Q: The target is a DUF167 domain-containing protein from Spirochaetia: MRSLRVTVKPNCKTVGIEKPDPDHWIVKVREPATEGKANRAVILAVARELEVPPSSVTIHRGEKGKEKQLRII

The starting nanobody, numbered sequentially along its chain, is: EVQLVESGGGVVQPGGSLRLSCAASGFTVSSNFMFWYRQAAGIERELIASIFRSGRTTYVDSVKGRFTISRDNSENTMYLQMNSLRAEDTGLYYCAAMVLSSGGLDAYWGQGTLVTVSS

Predicted starting complex, target first:
Amino acid sequence: MRSLRVTVKPNCKTVGIEKPDPDHWIVKVREPATEGKANRAVILAVARELEVPPSSVTIHRGEKGKEKQLRII
Amino acid sequence: EVQLVESGGGVVQPGGSLRLSCAASGFTVSSNFMFWYRQAAGIERELIASIFRSGRTTYVDSVKGRFTISRDNSENTMYLQMNSLRAEDTGLYYCAAMVLSSGGLDAYWGQGTLVTVSS
Repeated sequence: MRSLRVTVKPNCKTVGIEKPDPDHWIVKVREPATEGKANRAVILAVARELEVPPSSVTIHRGEKGKEKQLRII
Repeated sequence: EVQLVESGGGVVQPGGSLRLSCAASGFTVSSNFMFWYRQAAGIERELIASIFRSGRTTYVDSVKGRFTISRDNSENTMYLQMNSLRAEDTGLYYCAAMVLSSGGLDAYWGQGTLVTVSS
């Protein structure tokens, strides 16, 4: 099983997802990187984009960094 | 085995139209997230259009209003209709898919089809 690589850009004025590759996404969120706020925003944004429940999306690696590996299902 | 095969590229004049095809095997186009990317010489590959599992579509601003992504379930094929073509649209066009299965999420690429827009 492959994971989705996510580069997080916190504190963005405009939110969105850029996809330089199908399996590498750049996720821009308004939330700061502190207290896990950006992590929750990333999970919700990815789940919405993939049209899956948020519970299907987990951060497998990089929970504290801006480079993350997400697992789906 | 998952496979994506692009076709329909060619040489057209500015203002012309082309329709690219991405024939898929090993998964159903209507149930998966699919994309068109393009790459001009000396530039990083860029996403230009997406079609979501629901059928929702998105486009990069430079092609919005000119390009239309679609799919045909009976042919298991995704399309990119390109109208009002410009010289800057010249490049190698790739289809790609994110396939969600019981084993997780995997990404696949086609080999590319060349589009040349020149007078």

Every structure and outcome here comes from a computed prediction rather than a laboratory measurement.

What does F33R do in the binder's CDR1?

A: It is predicted to be deleterious. F33 rests against the target's K19, W25, E49 and L50. Arginine forms a salt bridge and a backbone hydrogen bond with E49, but leaves W25 and L50 and brings its positive charge near K19, which probably outweighs the gain.

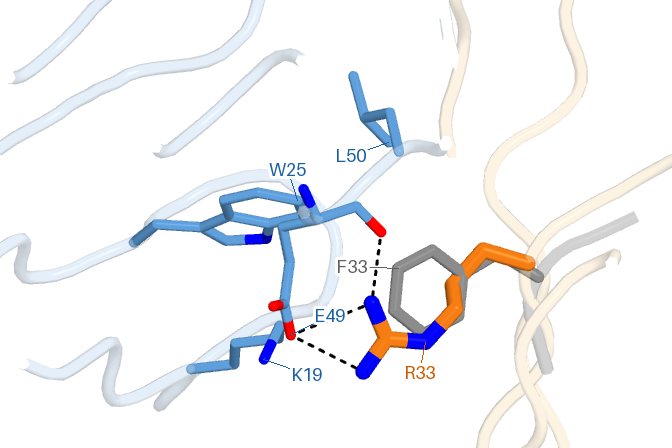
F33R is shown with the old side chain in gray, the new one in orange, and target residues K19, W25, E49 and L50 in blue. In every panel, a dashed line is a polar contact in that particular model; a bond that most other predictions lack is treated as absent in the text.

Q: What about M98D in CDR3?

A: Predicted affinity falls sharply. M98 lies against the target's P22 and D23, and the mutant cannot be placed reliably. A short, acidic side chain may both lose that packing and repel D23.

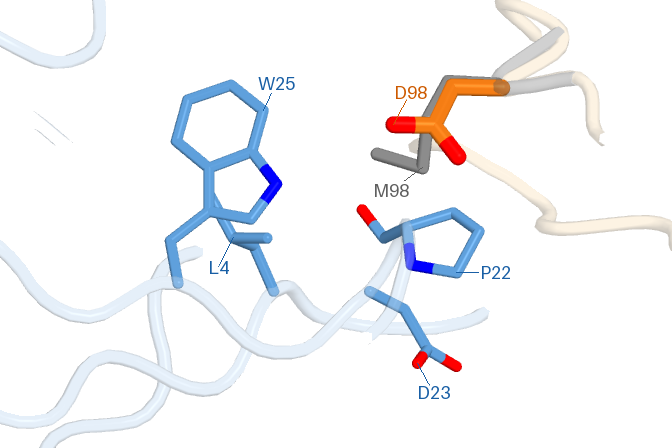
M98D is overlaid on the template's pose, beside target L4, P22, D23 and W25.

Q: And F35E+S54K, across CDR1 and CDR2?

A: The pair is predicted to be strongly deleterious. In the template, the best design so far, F35 touches target K19 and P22, while S54 hydrogen-bonds to target E51. The mutant's binding mode is uncertain, and the effects of its edits cannot be separated.

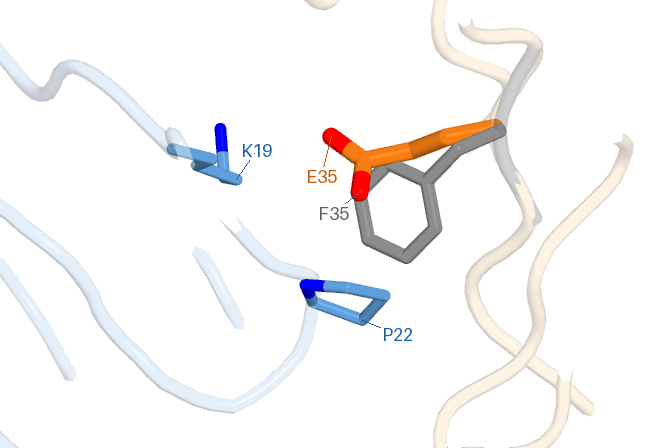
F35E is overlaid on the template's pose, beside target K19 and P22.

Q: How does S54G fare?

A: It is predicted to be neutral. Glycine gives up serine's hydrogen bonds to target E51, and the binder's neighboring R53 loses bonds too. Binder F33 leaves target E49, while binder L105 gains contact with target L4. Serine seems dispensable here, but the template stays as it is.

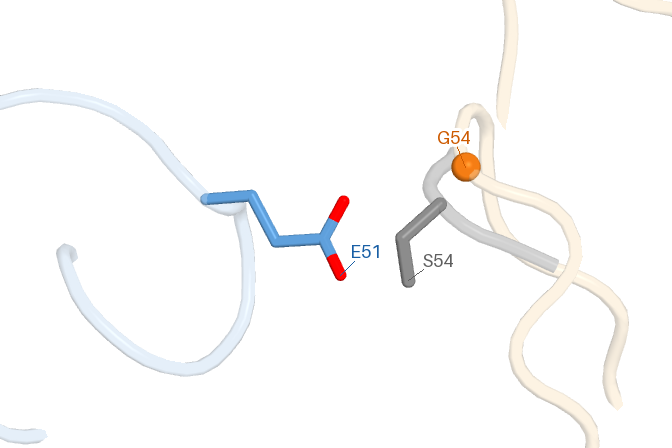
S54G appears next to target E51.

Q: What happens with G103I in CDR3?

A: Predicted affinity rises, and this mutant becomes the template. Glycine only grazes target M1, and isoleucine only grazes target R2. Nearby, binder D106 trades its salt bridge with R2 for a hydrogen bond to that residue's backbone. These contacts do not clearly explain the gain.

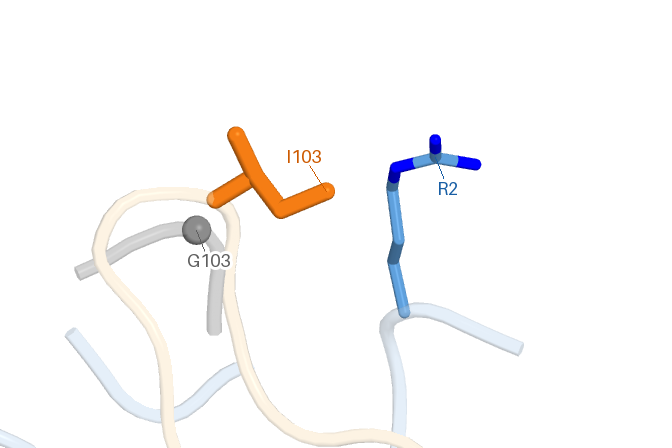
G103I appears next to target R2.

Q: And L100P, in the same loop?

A: This edit is predicted to be deleterious. Leucine leans on target I72, whereas proline makes no lasting contact, and binder R53 loses its bond to the backbone of target E51. Proline may also constrain the loop's shape.

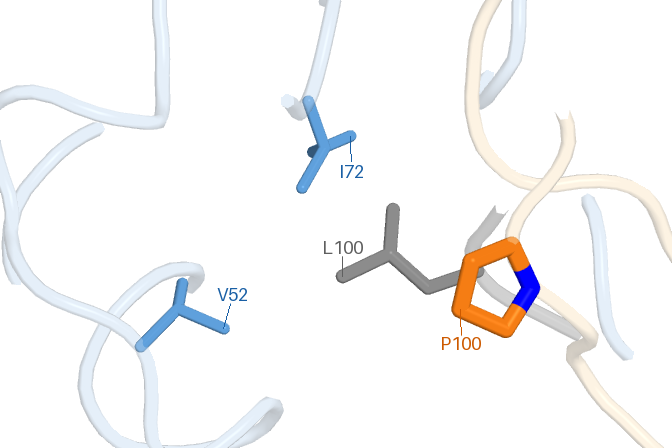
L100P is shown with target V52 and I72.

Q: What does A107K do, further along CDR3?

A: It lowers predicted affinity greatly. Alanine sits against target D23. Lysine reaches D21, P22 and D23 and forms salt bridges with both aspartates, but binder F33 loses target K19, W25 and E49. Accommodating the long side chain may shift the binder at the expense of that packing.

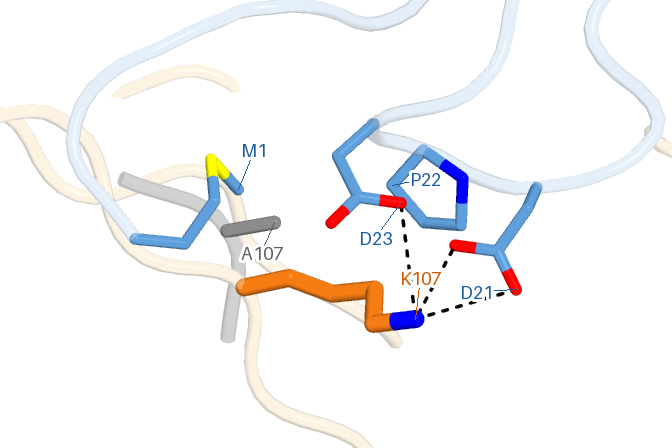
A107K is shown with target M1, D21, P22 and D23.

Q: What about S54G+A96V?

A: Predicted affinity falls. Glycine keeps only a backbone hydrogen bond to target E51, and valine, at the base of CDR3, presses on target P22, which alanine hardly reaches. Binder R56 gains a salt bridge with target E49, but binder F52, R53 and D106 each lose interactions. The neutral result for S54G alone casts suspicion on valine or the combination, though that comparison uses an earlier template.

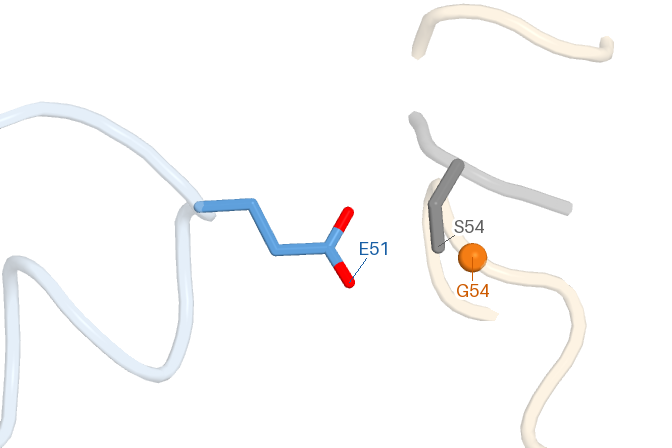
The S54G edit of this pair appears beside target E51.

Q: How does D106E in CDR3 compare with the template?

A: Predicted affinity is essentially unchanged, and the edit is not kept. Aspartate touches target M1 and hydrogen-bonds to the backbone of M1 and R2. Glutamate holds no stable contact, suggesting that those interactions contribute little.

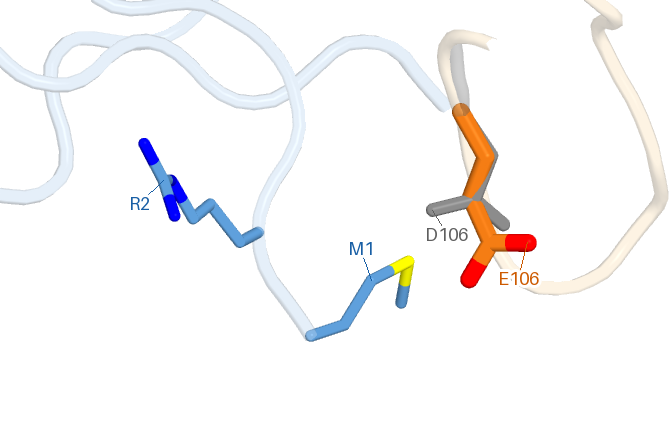
D106E is shown with target M1 and R2.

Q: And M98Y?

A: It is predicted to be highly deleterious. Methionine's fit against target P22 and D23 gives way to a complex too uncertain to interpret. A rigid ring may be too bulky here, and tyrosine, like aspartate, introduces a polar group.

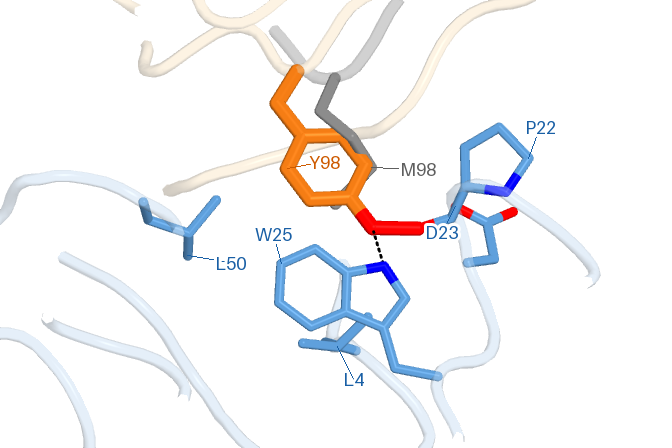
M98Y is overlaid on the template's pose, among target L4, P22, D23, W25 and L50.

Q: What does D106P do?

A: Predicted affinity drops. Proline loses the hydrogen bonds to target M1 and R2 and merely brushes R2. Glutamate loses them without penalty, so proline's restricted backbone is the likelier cause. Binder R53 also loses its bond to the backbone of target L50.

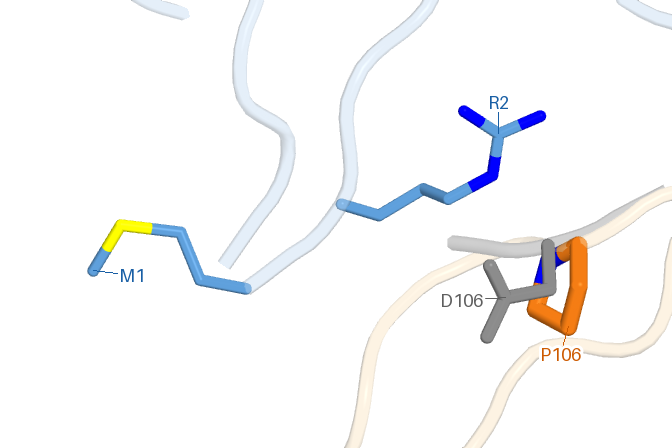
D106P is shown with target M1 and R2.

Q: How about R53F+D106N, in CDR2 and CDR3?

A: Together they are predicted to be deleterious. R53 hydrogen-bonds to the backbone of target L50 and E51, which phenylalanine's side chain cannot do, and F53 scarcely meets E51. N106 touches and hydrogen-bonds to target R2. Losing arginine is a plausible cause, but neither edit is isolated.

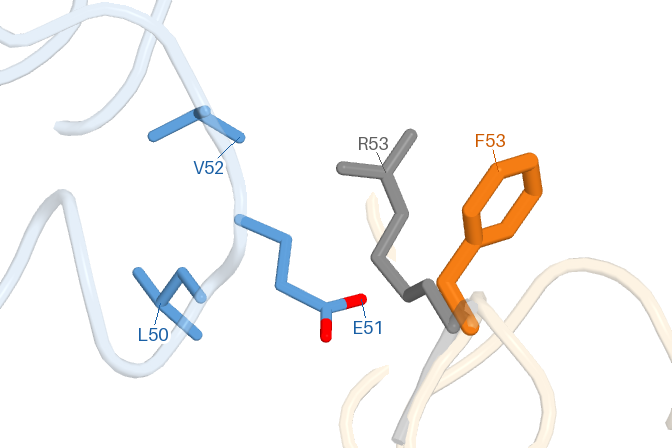
R53F is shown with target L50, E51 and V52.

Q: What is the effect of F52Y in CDR2?

A: It is predicted to be beneficial, and joins G103I in the template. The ring still lies against target E49 and E51, and tyrosine adds a hydrogen bond to E49. Its hydroxyl probably suits this acidic patch by supplying a donor while preserving the packing.

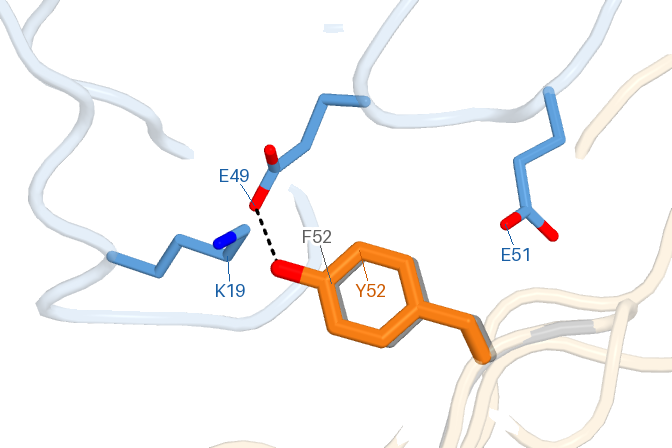
F52Y is shown with target K19, E49 and E51.

Q: And F35Q in CDR1?

A: Predicted affinity falls. Phenylalanine covers target K19 and P22, while glutamine only skims P22. Binder F33 and R53 lose interactions as well, and new ones from binder R56, L100 and L105 apparently fail to compensate. A ring likely matches proline and the lysine's hydrocarbon stem better than an amide does.

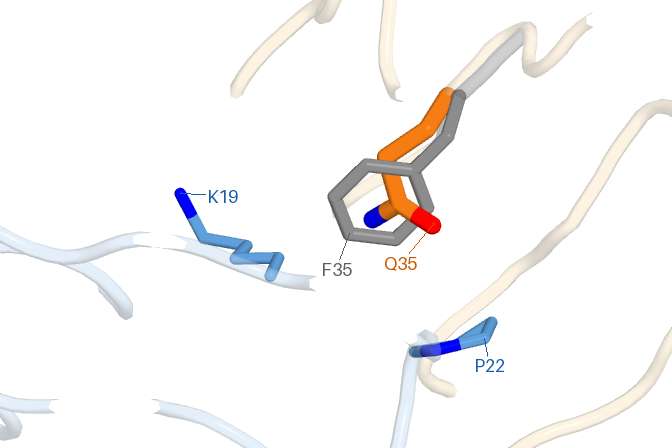
F35Q is shown with target K19 and P22.

Q: What about M98L+L105I in CDR3?

A: This pair raises predicted affinity, and both edits enter the template. L98 retains target P22 and D23 and adds W25. I105 retains target L50 and I72 and adds S3, while binder L100 regains target I72. The reshaped nonpolar surface may fit more closely, though neither edit can be credited alone.

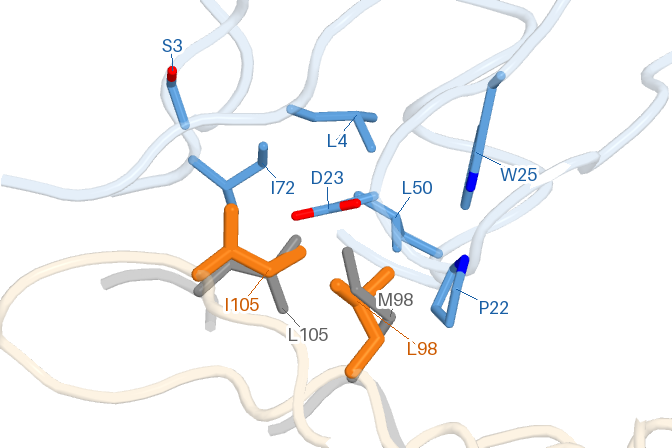
M98L+L105I is shown with target S3, L4, P22, D23, W25, L50 and I72.

Q: How does R53H fare?

A: The edit is predicted to be deleterious. Histidine rests on target E51 but lacks arginine's hydrogen bonds with L50 and E51. Binder F33 also loses target K19, W25 and E49, although binder A107 gains P22. Arginine's reach and hydrogen-bond donors seem to matter, consistent with the mutant containing R53F.

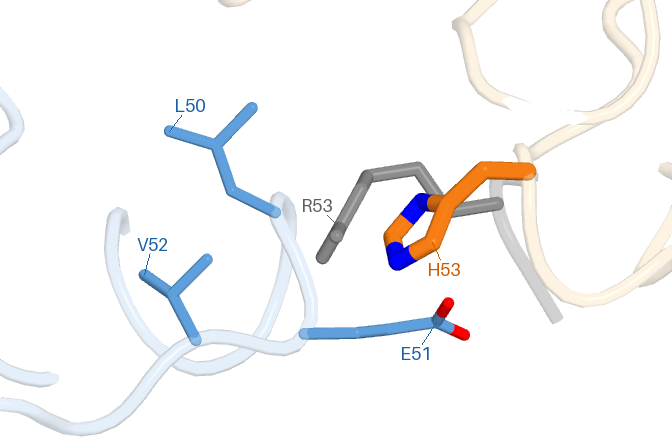
R53H is shown with target L50, E51 and V52.

Q: And F33R+Y52H?

A: Predicted affinity falls steeply. R33 again exchanges broad packing for bonds to target E49 and sits near the like charge of target K19. H52 still touches E49 and E51, but its hydrogen bond now goes to E49's backbone. F33R probably contributes, given its earlier result, while histidine's share is unknown.

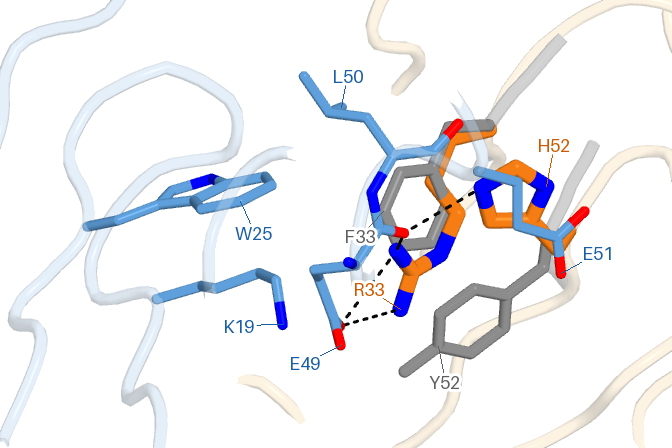
F33R+Y52H is shown with target K19, W25, E49, L50 and E51.

Q: Which design ranks best overall?

A: The one carrying F52Y+M98L+G103I+L105I, which has a confidently modelled interface and predicted affinity far above the start: EVQLVESGGGVVQPGGSLRLSCAASGFTVSSNFMFWYRQAAGIERELIASIYRSGRTTYVDSVKGRFTISRDNSENTMYLQMNSLRAEDTGLYYCAALVLSSIGIDAYWGQGTLVTVSS

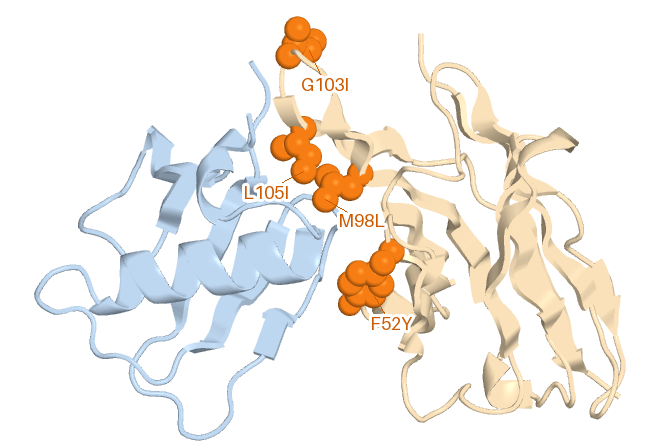
The whole final complex shows the target in pale blue and the binder in pale orange, with side chains that differ from the start as orange spheres.

Q: What does this target want from a binder?

A: The predictions favor nonpolar packing bordered by hydrogen bonds. Phenylalanines at binder positions 33 and 35 cover the target's K19, P22, W25 and L50, while framework Y37 and W109 lie along the target loop containing D21 and P22. In CDR3, the favored set is aliphatic: L98 toward target P22 and W25, L100 and I105 toward target I72, and I103, whose benefit is unexplained. Across target E49 to E51, the predictions favor tyrosine at binder position 52 and arginine at 53, both able to donate hydrogen bonds.

Binder positions 54 and 106 tolerate some change. The predictions disfavor proline at 100 or 106, aspartate or tyrosine at 98, glutamine at 35, arginine at 33, and lysine in place of the small A107. In those last two cases, new salt bridges come with lost packing, and predicted affinity falls.